The target was a Lysinibacillus ATPase of the T2SS/T4P/T4SS family, possibly a single domain of it. The binder was an antibody Fv.

Target sequence: MQNFETVVEQKCEQLLLKAYNFGASDILLVPESVHYRIYFRKYDRLLHAGELPHDLAERMISFYKFLAALDISERRKPHLYN

Starting binder: VH: QVQLVQSGAEVRKPGASVKVSCKASGDTSSSDMISWVRQAPGQGLEWMGSIILSLGGAAYAQKFQGRVTITADESTSTAYMELSSLRSEDTAIYYCARGYIYDFYFDSWGKGTLVTVSS VL: DIQMTQSPSTLSASIGDRVTITCRASEGINNKLAWYQQKPGKAPKLLIYKASTLASGAPSRFSGSGSGTDFTLTISSLQPDDFATYYCQQVYEVRFTFGGGTKLEIK

Predicted starting complex, target first:
């Protein structure tokens, strides 16, 4: 049985990879009433990249915050904005 | 529930190092975050750093960067905190606490380890 | 790093009093605030998380309120078991920070 925490980590990596493959400089996770909306910023334009359930998005944001605080160098990735 | 068992009290001389352990048992998770918080006599709580057991990487308070090393052994659910170049002002109780990567609240605490640094 | 300022540092009160302790963050932290209770010689204990949600096992006379930068912990009718030191903590960003503490003493 797949651990819920394992799914969150996989989703985080998938989102970063998608942004990287699109050449996005930034990922925006914007809370809305029933979900978070995902945007990729490229050349000062926002591209709609999908939606996430609220609970999953909050957990992904917390995970990204911890990764940014680690003592090791961050991997190449767009900046995350909330 | 998670129980956190810390290693016993330590006495050190200035300039030495100390390493304190914190073993988690019970309803542990790969997403557990073990944090180290110290409290000098009569003083408040001071976060030192945190580690995710499954990731092995640690985040540190700026004040302790360079003097503290936090590590983990996921196979034993044990985190370690090593503080080097000890000074008398490092005399404190050192707590470990558990939170989750996903919401960060410290919902279980060890009993603390007294570290005394004296000449 | 986000600085947390608690007030008062010491509060004297009588059993049955309504007690309010405040905590201010140096920047907005949404509702990412915890309150801990610590008795002498004991580890801290989580009392409130998400600014206003009572932790499992915490007495209902405790309540938390606030969001953004200004937060309060309220004890509606002080009991003997409530004389302790209280700490707030932000968990909005990973370099977690505690307030300086409020020691609640018997008048």
């Amino acid at each position: 049985m797949q651990n819920f925490e394992t799914v969150v980590e996989q989703k985080c990596e998938q989102l970063l990879l998608k942004a990287y493959n699109f050449g996005a400089s930034d990922i925006l996770l914007v809370p809305e009433s029933v979900h978070y909306r995902i945007y990729f910023r490229k050349y000062d334009r926002l591209l709609h990249a999908g939606e996430l359930p609220h609970d999953l998005a909050e957990r992904m944001i917390s995970f990204y915050k911890f990764l940014a605080a680690l003592d090791i160098s961050e991997r190449r990735k767009p900046h995350l904005y909330n | 529930q998670v129980q956190l068992v810390q290693s016993g009290a330590e006495v050190r001389k200035p300039g030495a190092s100390v390493k304190v352990s914190c073993k988690a048992s019970g309803d542990t998770s790969s997403s557990d975050m073990i944090s180290w918080v110290r409290q000098a006599p009569g003083q408040g709580l001071e976060w030192m750093g945190s580690i995710i057991l499954s990731l092995g990487g640690a985040a540190y308070a700026q004040k302790f960067q360079g003097r503290v090393t936090i590590t983990a052994d996921e196979s034993t659910s044990t985190a370690y905190m090593e503080l080097s170049s000890l000074r008398s002002e490092d005399t404190a109780i050192y707590y470990c606490a558990r939170g989750y990567i996903y919401d960060f609240y410290f919902d279980s605490w060890g009993k603390g380890t007294l570290v005394t640094v004296s000449s | 790093d986000i600085q947390m300022t608690q007030s008062p540092s010491t509060l004297s009160a009588s059993i049955g009093d309504r007690v309010t302790i405040t905590c201010r963050a140096s920047e907005g932290i949404n509702n990412k605030l915890a309150w801990y209770q610590q008795k002498p010689g004991k580890a801290p204990k989580l009392l409130i998380y998400k600014a206003s949600t009572l932790a499992s096992g915490a007495p209902s006379r405790f309540s938390g309120s606030g969001s953004g930068t200004d937060f309060t912990l309220t004890i509606s009718s002080l009991q003997p078991d409530d004389f302790a030191t209280y700490y707030c903590q932000q968990v909005y960003e990973v370099r977690f920070t505690f307030g300086g503490g409020t020691k609640l003493e018997i008048k």

The site centered on a helix bearing hydrophobic Phe63, Phe66 and Ala69 alongside polar Arg59, Ser62 and Lys65, with the acidic N-terminal region nearby. Binder residues carry H: (heavy chain) or L: (light chain), target residues have no prefix, and numbering is sequential along each chain. All structures were modeled, so every effect on binding is a prediction rather than a measurement.

The first step put serine in place of H:Phe104, a CDR-H3 residue that rested against Ser62. For this variant, the predicted strength of binding shrank. No reliable pose emerged, but serine was probably too small to cover the helix as the ring had.

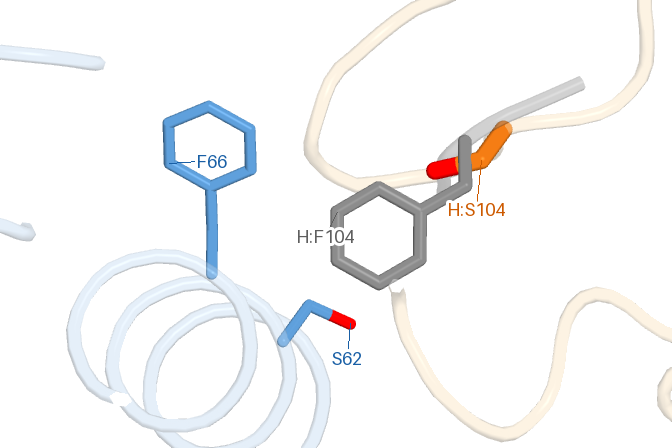
Serine in place of H:Phe104 near Ser62 and Phe66, with the old side chain gray, the new one orange and target residues blue. Throughout, dashed lines are the polar contacts of just the one model drawn; the text follows the consensus of the predictions, so the two can differ.

The second step put leucine in place of H:Ile101, which packed against Phe63 and Phe66 from CDR-H3. Next to the running best, still the starting design, the variant was predicted to bind about equally well and was not kept. Leucine lay against Glu5 instead, suggesting that the aromatic contacts of this position were dispensable.

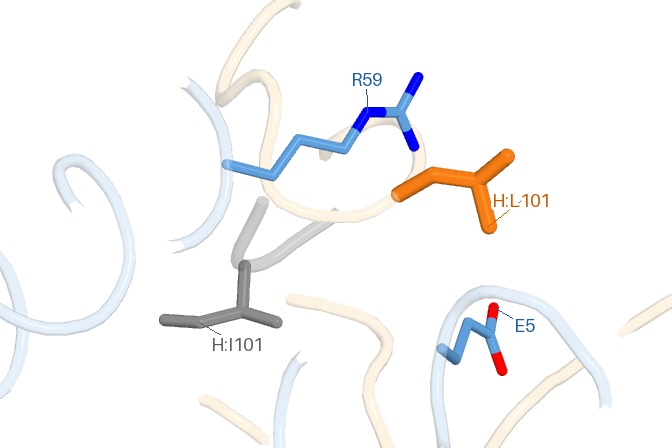
Leucine in place of H:Ile101 near Glu5 and Arg59, with the old binder overlaid on the new pose.

The third step combined threonine in place of H:Ser50, arginine in place of H:Leu55 and threonine in place of L:Tyr92. The two CDR-H2 residues had grazed Phe66 and packed against Phe63, respectively, while the CDR-L3 tyrosine made a backbone hydrogen bond to Lys65. There was reason to expect much weaker binding. The pose was uncertain; a charge against Phe63 may have been costly, though no mutation was tested alone.

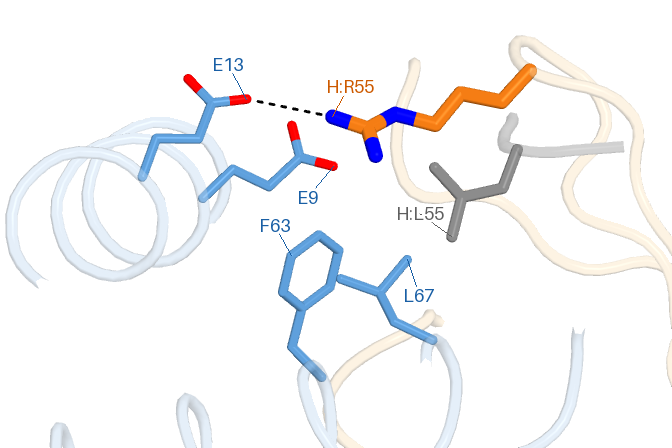
Arginine in place of H:Leu55 near Glu9, Glu13, Phe63 and Leu67.

The fourth step put leucine in place of H:Ser50, glutamine in place of H:Ile101 and serine in place of H:Tyr102. The tyrosine had packed against Val8, Arg59 and Phe63, with a backbone hydrogen bond to Ser62. Together, the mutations greatly weakened predicted binding and left no dependable pose. Losing that broadly engaged ring was one plausible cause.

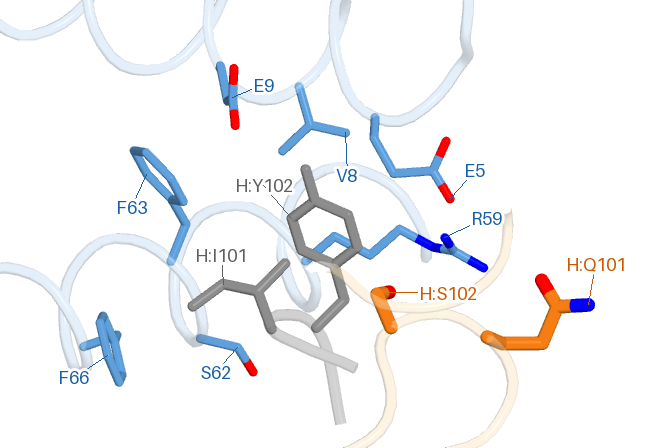
Serine in place of H:Tyr102 and glutamine in place of H:Ile101, overlaid on the earlier pose near Val8, Arg59 and Phe63.

The fifth step introduced histidine in place of H:Ser29, leucine in place of H:Met33 and aspartate in place of L:Val94. In CDR-H1, the serine had hydrogen-bonded to Glu5 and the methionine had touched Phe66; the CDR-L3 valine nestled against Lys65, Phe66 and Ala69. The modeled association was strongly disfavored relative to the running best. No placement was trustworthy, but burying a carboxylate in the valine's largely nonpolar niche could have contributed.

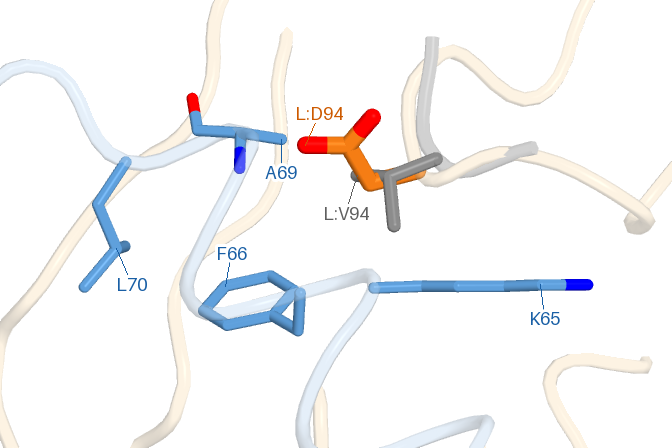
Aspartate in place of L:Val94, overlaid on the earlier pose near Lys65, Phe66 and Ala69.

The sixth step put phenylalanine in place of H:Tyr102 and leucine in place of H:Asp103, which only brushed Ser62. The predicted strength of binding fell. Phenylalanine retained the tyrosine's contacts and added Glu5, while leucine skimmed Arg59. These contacts did not explain the decline, although both mutations removed polar groups near charged target residues.

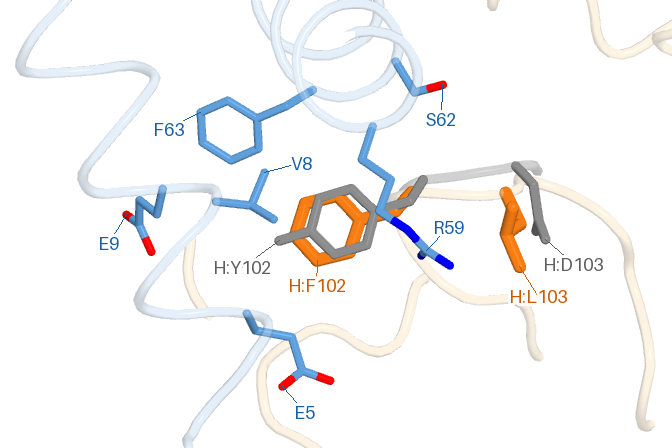
Phenylalanine in place of H:Tyr102 and leucine in place of H:Asp103 near Glu5, Val8, Arg59 and Phe63.

The seventh step put glutamate in place of H:Ile101, the residue against Phe63 and Phe66. This variant was predicted to bind better and became the running best. Glutamate made a backbone hydrogen bond to Arg59, and H:Ser54 gained a hydrogen bond to Glu9. These polar interactions apparently outweighed the lost packing and the nearby like charge of Glu5.

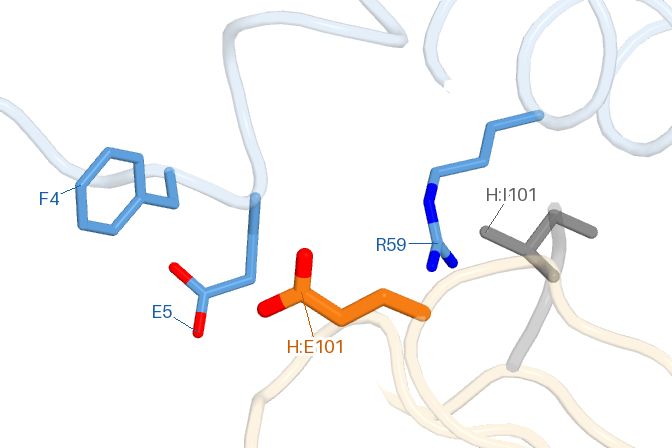
Glutamate in place of H:Ile101 near Phe4, Glu5 and Arg59, with the old binder overlaid on the new pose.

The eighth step put lysine in place of L:Tyr92, whose backbone bonded to Lys65, and tyrosine in place of L:Val94, beside Lys65, Phe66 and Ala69. Binding was expected to be much weaker. With no credible pose, repulsion between the lysines and crowding by the new ring both remained possible explanations.

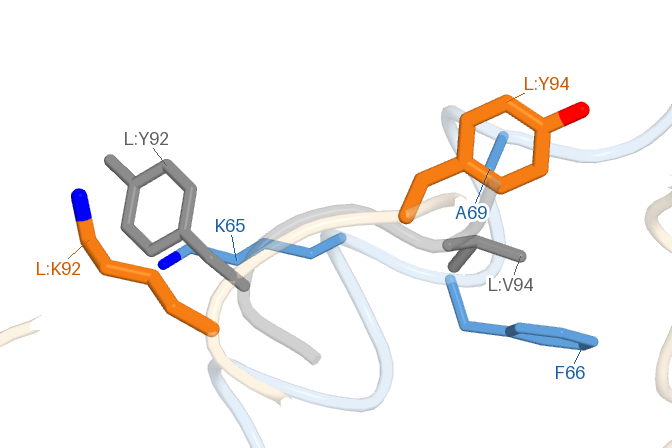
Tyrosine in place of L:Val94 and lysine in place of L:Tyr92 near Lys65, Phe66 and Ala69.

The ninth step put phenylalanine in place of H:Leu55, then packed against Phe63 and Phe66, and arginine in place of H:Gly57, which scarcely reached Phe66 and Leu70. The pair improved predicted binding and was carried forward. In a shifted pose, phenylalanine contacted Gln2, Phe4, Glu9, Phe63, Phe66, Leu67 and Leu70, with a backbone hydrogen bond to Gln2, and arginine lay along Leu70 and Ile72. H:Ile52 reached Phe63, and H:Glu101 exchanged its backbone bond to Arg59 for a salt bridge, although framework H:Glu74 approached the like-charged Glu5. Fuller coverage of the hydrophobic patch likely helped.

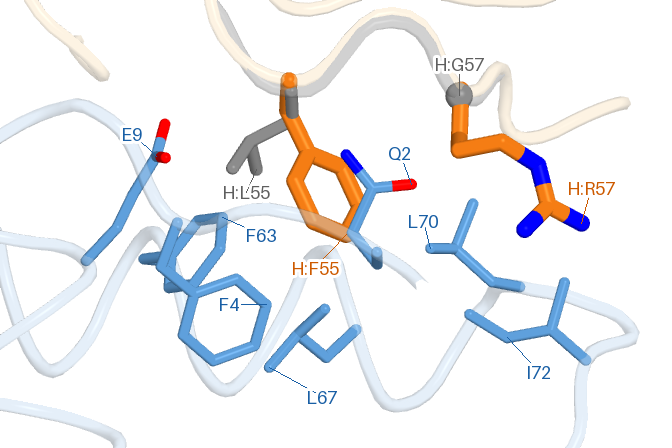
Phenylalanine in place of H:Leu55 and arginine in place of H:Gly57 near Phe4, Phe63, Leu67, Leu70 and Ile72, with the old binder overlaid on the new pose.

The tenth step put glycine in place of H:Arg57, which lay on Leu70 and Ile72, and serine in place of L:Thr53, a CDR-L2 residue without stable target contact. The computed association was disfavored relative to the running best. Glycine only grazed Phe66 and Leu70, and serine made no lasting contact, pointing to the lost arginine packing.

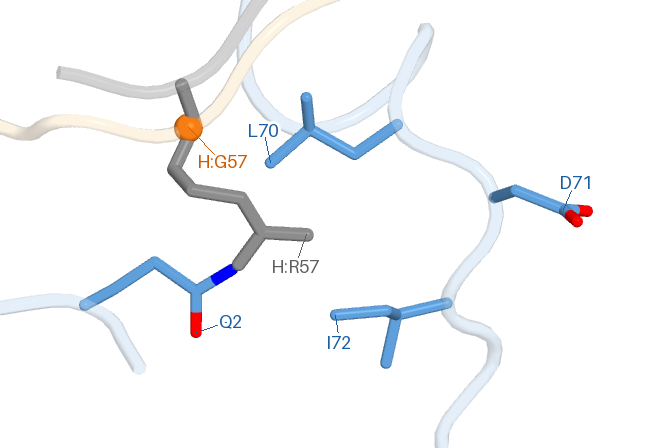
Glycine in place of H:Arg57 near Leu70, Asp71 and Ile72.

The eleventh step paired glycine in place of H:Arg57 with serine in place of L:Asn30, a CDR-L1 residue that did not consistently touch the target. The predicted strength of binding dropped sharply. Glycine again made only glancing contact, H:Phe55 lost Phe4 and Glu9, and H:Tyr102 lost a hydrogen bond to Thr6. H:Ser31 met Glu5 and H:Glu101 regained its backbone bond to Arg59, apparently without compensating. Arginine may have steadied the neighboring ring, but the new serine had no steady contact to explain the steeper decline.

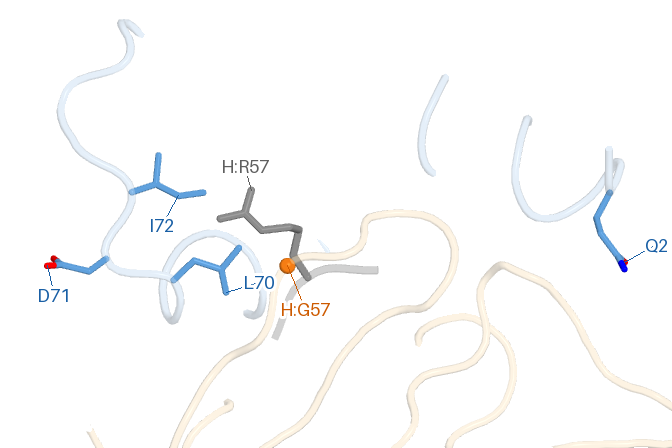
Glycine in place of H:Arg57 beside Gln2, Leu70 and Ile72.

The twelfth step combined proline in place of H:Leu53, serine in place of L:Thr53 and glutamate in place of L:Tyr92. Only the tyrosine had a steady contact, its backbone bond to Lys65. The variant was predicted to bind better than the running best, and all three mutations were kept. Glutamate preserved that bond and added a salt bridge to Lys65. This was the likeliest source of the gain, though the other two mutations, still without steady contacts, could have acted indirectly.

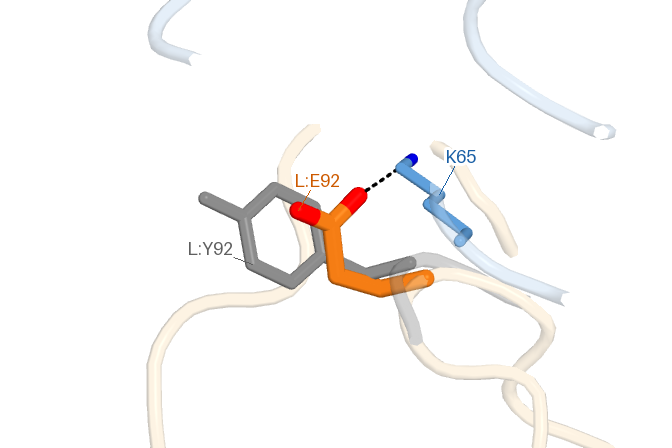
Glutamate in place of L:Tyr92 beside Lys65.

The thirteenth step put tryptophan in place of H:Ser50, at the edge of Phe66, and asparagine in place of L:Val94, against Lys65, Phe66 and Ala69. There was reason to expect far weaker binding. The pose was unresolved; tryptophan may have been too bulky, or asparagine too polar.

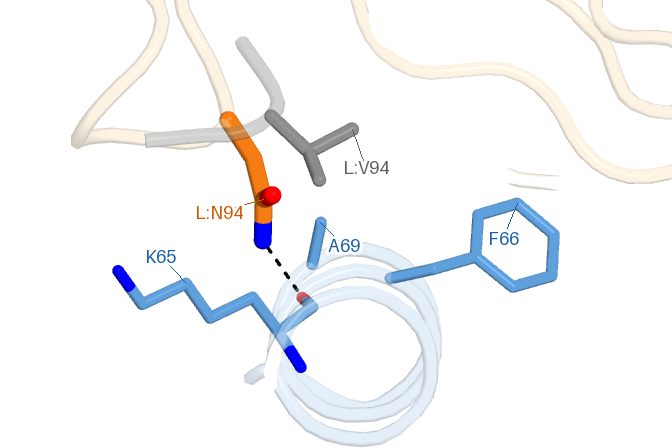
Asparagine in place of L:Val94 near Lys65, Phe66 and Ala69.

The fourteenth step introduced valine in place of H:Phe55, phenylalanine in place of H:Ala58 and serine in place of H:Phe104. H:Phe55 had covered the patch around Phe4, Phe63 and Leu67, the alanine had brushed Phe66 and Leu70, and H:Phe104 had rested on Ser62 and Lys65. The combination severely weakened predicted binding, with no convincing pose. Removing both rings probably stripped away too much packing.

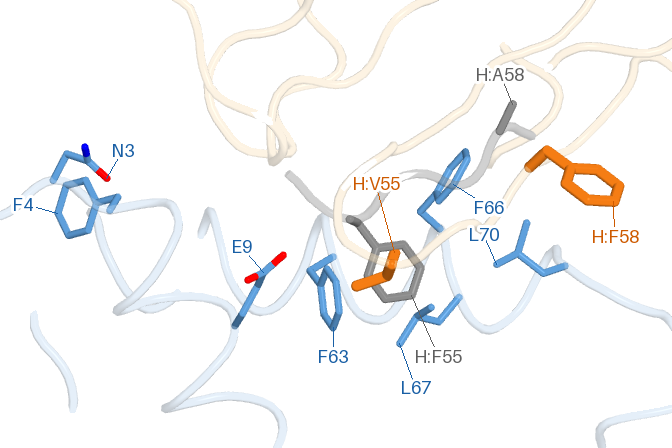
Valine in place of H:Phe55 and phenylalanine in place of H:Ala58 near Phe4, Phe63, Phe66, Leu67 and Leu70.

The fifteenth step put lysine in place of H:Phe55 and isoleucine in place of H:Phe104, the same two packing residues, and leucine in place of L:Glu92, the partner of Lys65. The modeled association was heavily disfavored relative to the running best. The binder could not be placed reliably, and the loss of either ring or of the salt bridge could have contributed.

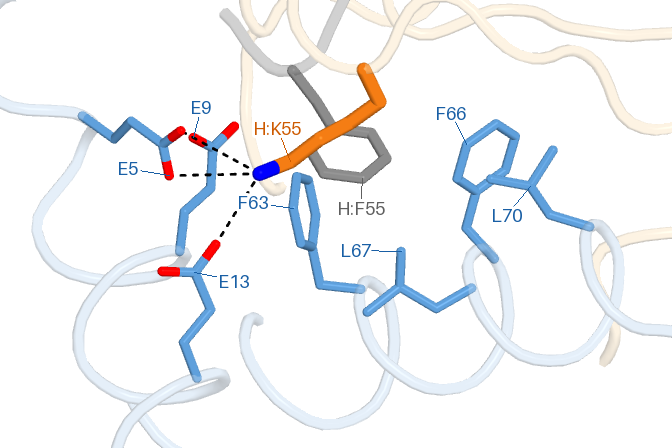
Lysine in place of H:Phe55 near Glu9, Phe63, Leu67 and Leu70.

The sixteenth step put serine in place of H:Ile52, which packed against Phe63 and Phe66, and isoleucine in place of H:Phe104, on Ser62 and Lys65. The predicted strength of binding shrank greatly. Serine kept only Phe66, isoleucine hardly reached Ser62, and H:Tyr102 lost its Thr6 hydrogen bond and Arg59 packing. The smaller side chains seemingly loosened the fit along the helix.

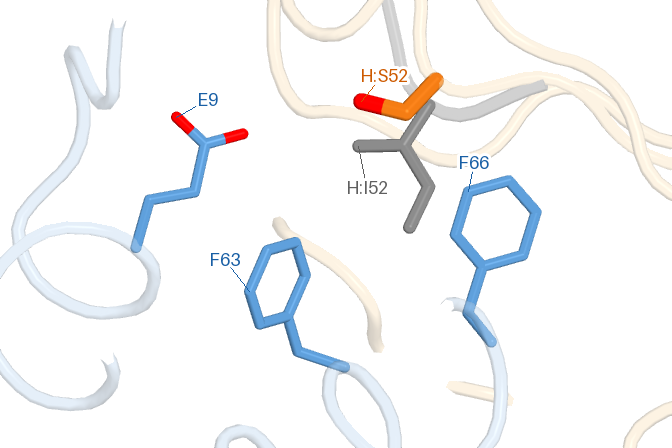
Serine in place of H:Ile52 near Glu9, Phe63 and Phe66.

The best design overall came from the twelfth step and carried H:Pro53, H:Phe55, H:Arg57, H:Glu101, L:Ser53 and L:Glu92. It was predicted to bind far better than the starting design, with moderate confidence in its modeled interface.

Final binder: VH: QVQLVQSGAEVRKPGASVKVSCKASGDTSSSDMISWVRQAPGQGLEWMGSIIPSFGRAAYAQKFQGRVTITADESTSTAYMELSSLRSEDTAIYYCARGYEYDFYFDSWGKGTLVTVSS VL: DIQMTQSPSTLSASIGDRVTITCRASEGINNKLAWYQQKPGKAPKLLIYKASSLASGAPSRFSGSGSGTDFTLTISSLQPDDFATYYCQQVEEVRFTFGGGTKLEIK

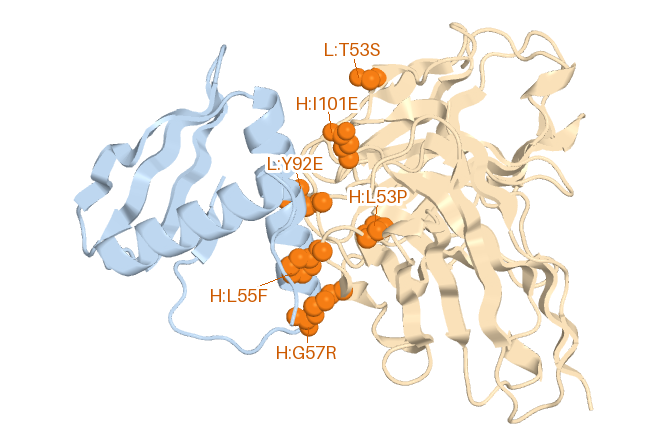
The final complex, with the target pale blue, the binder pale orange and side chains that differ from the start as orange spheres.

For this target, the predictions favored a hydrophobic center bordered by complementary charges. The center called for aromatic H:Phe55 over Phe4, Phe63, Leu67 and Leu70, nonpolar H:Ile52, H:Met33 and L:Val94 around Phe66, and long H:Arg57 along Leu70. H:Tyr102 supplied both packing and hydrogen bonds to Thr6 and Glu9, H:Ser54 also bonded to Glu9, and H:Phe104 covered Ser62 and Lys65. At the border, acidic H:Glu101 and L:Glu92 suited Arg59 and Lys65.

The predictions argued against shrinking the aromatic residues or H:Ile52, returning H:Arg57 to glycine, enlarging H:Ser50, or placing polar or bulky groups at L:Val94. Only the preferences at H:101 and H:104 were tested by single mutations; the rest were inferred from combined mutations and modeled contacts.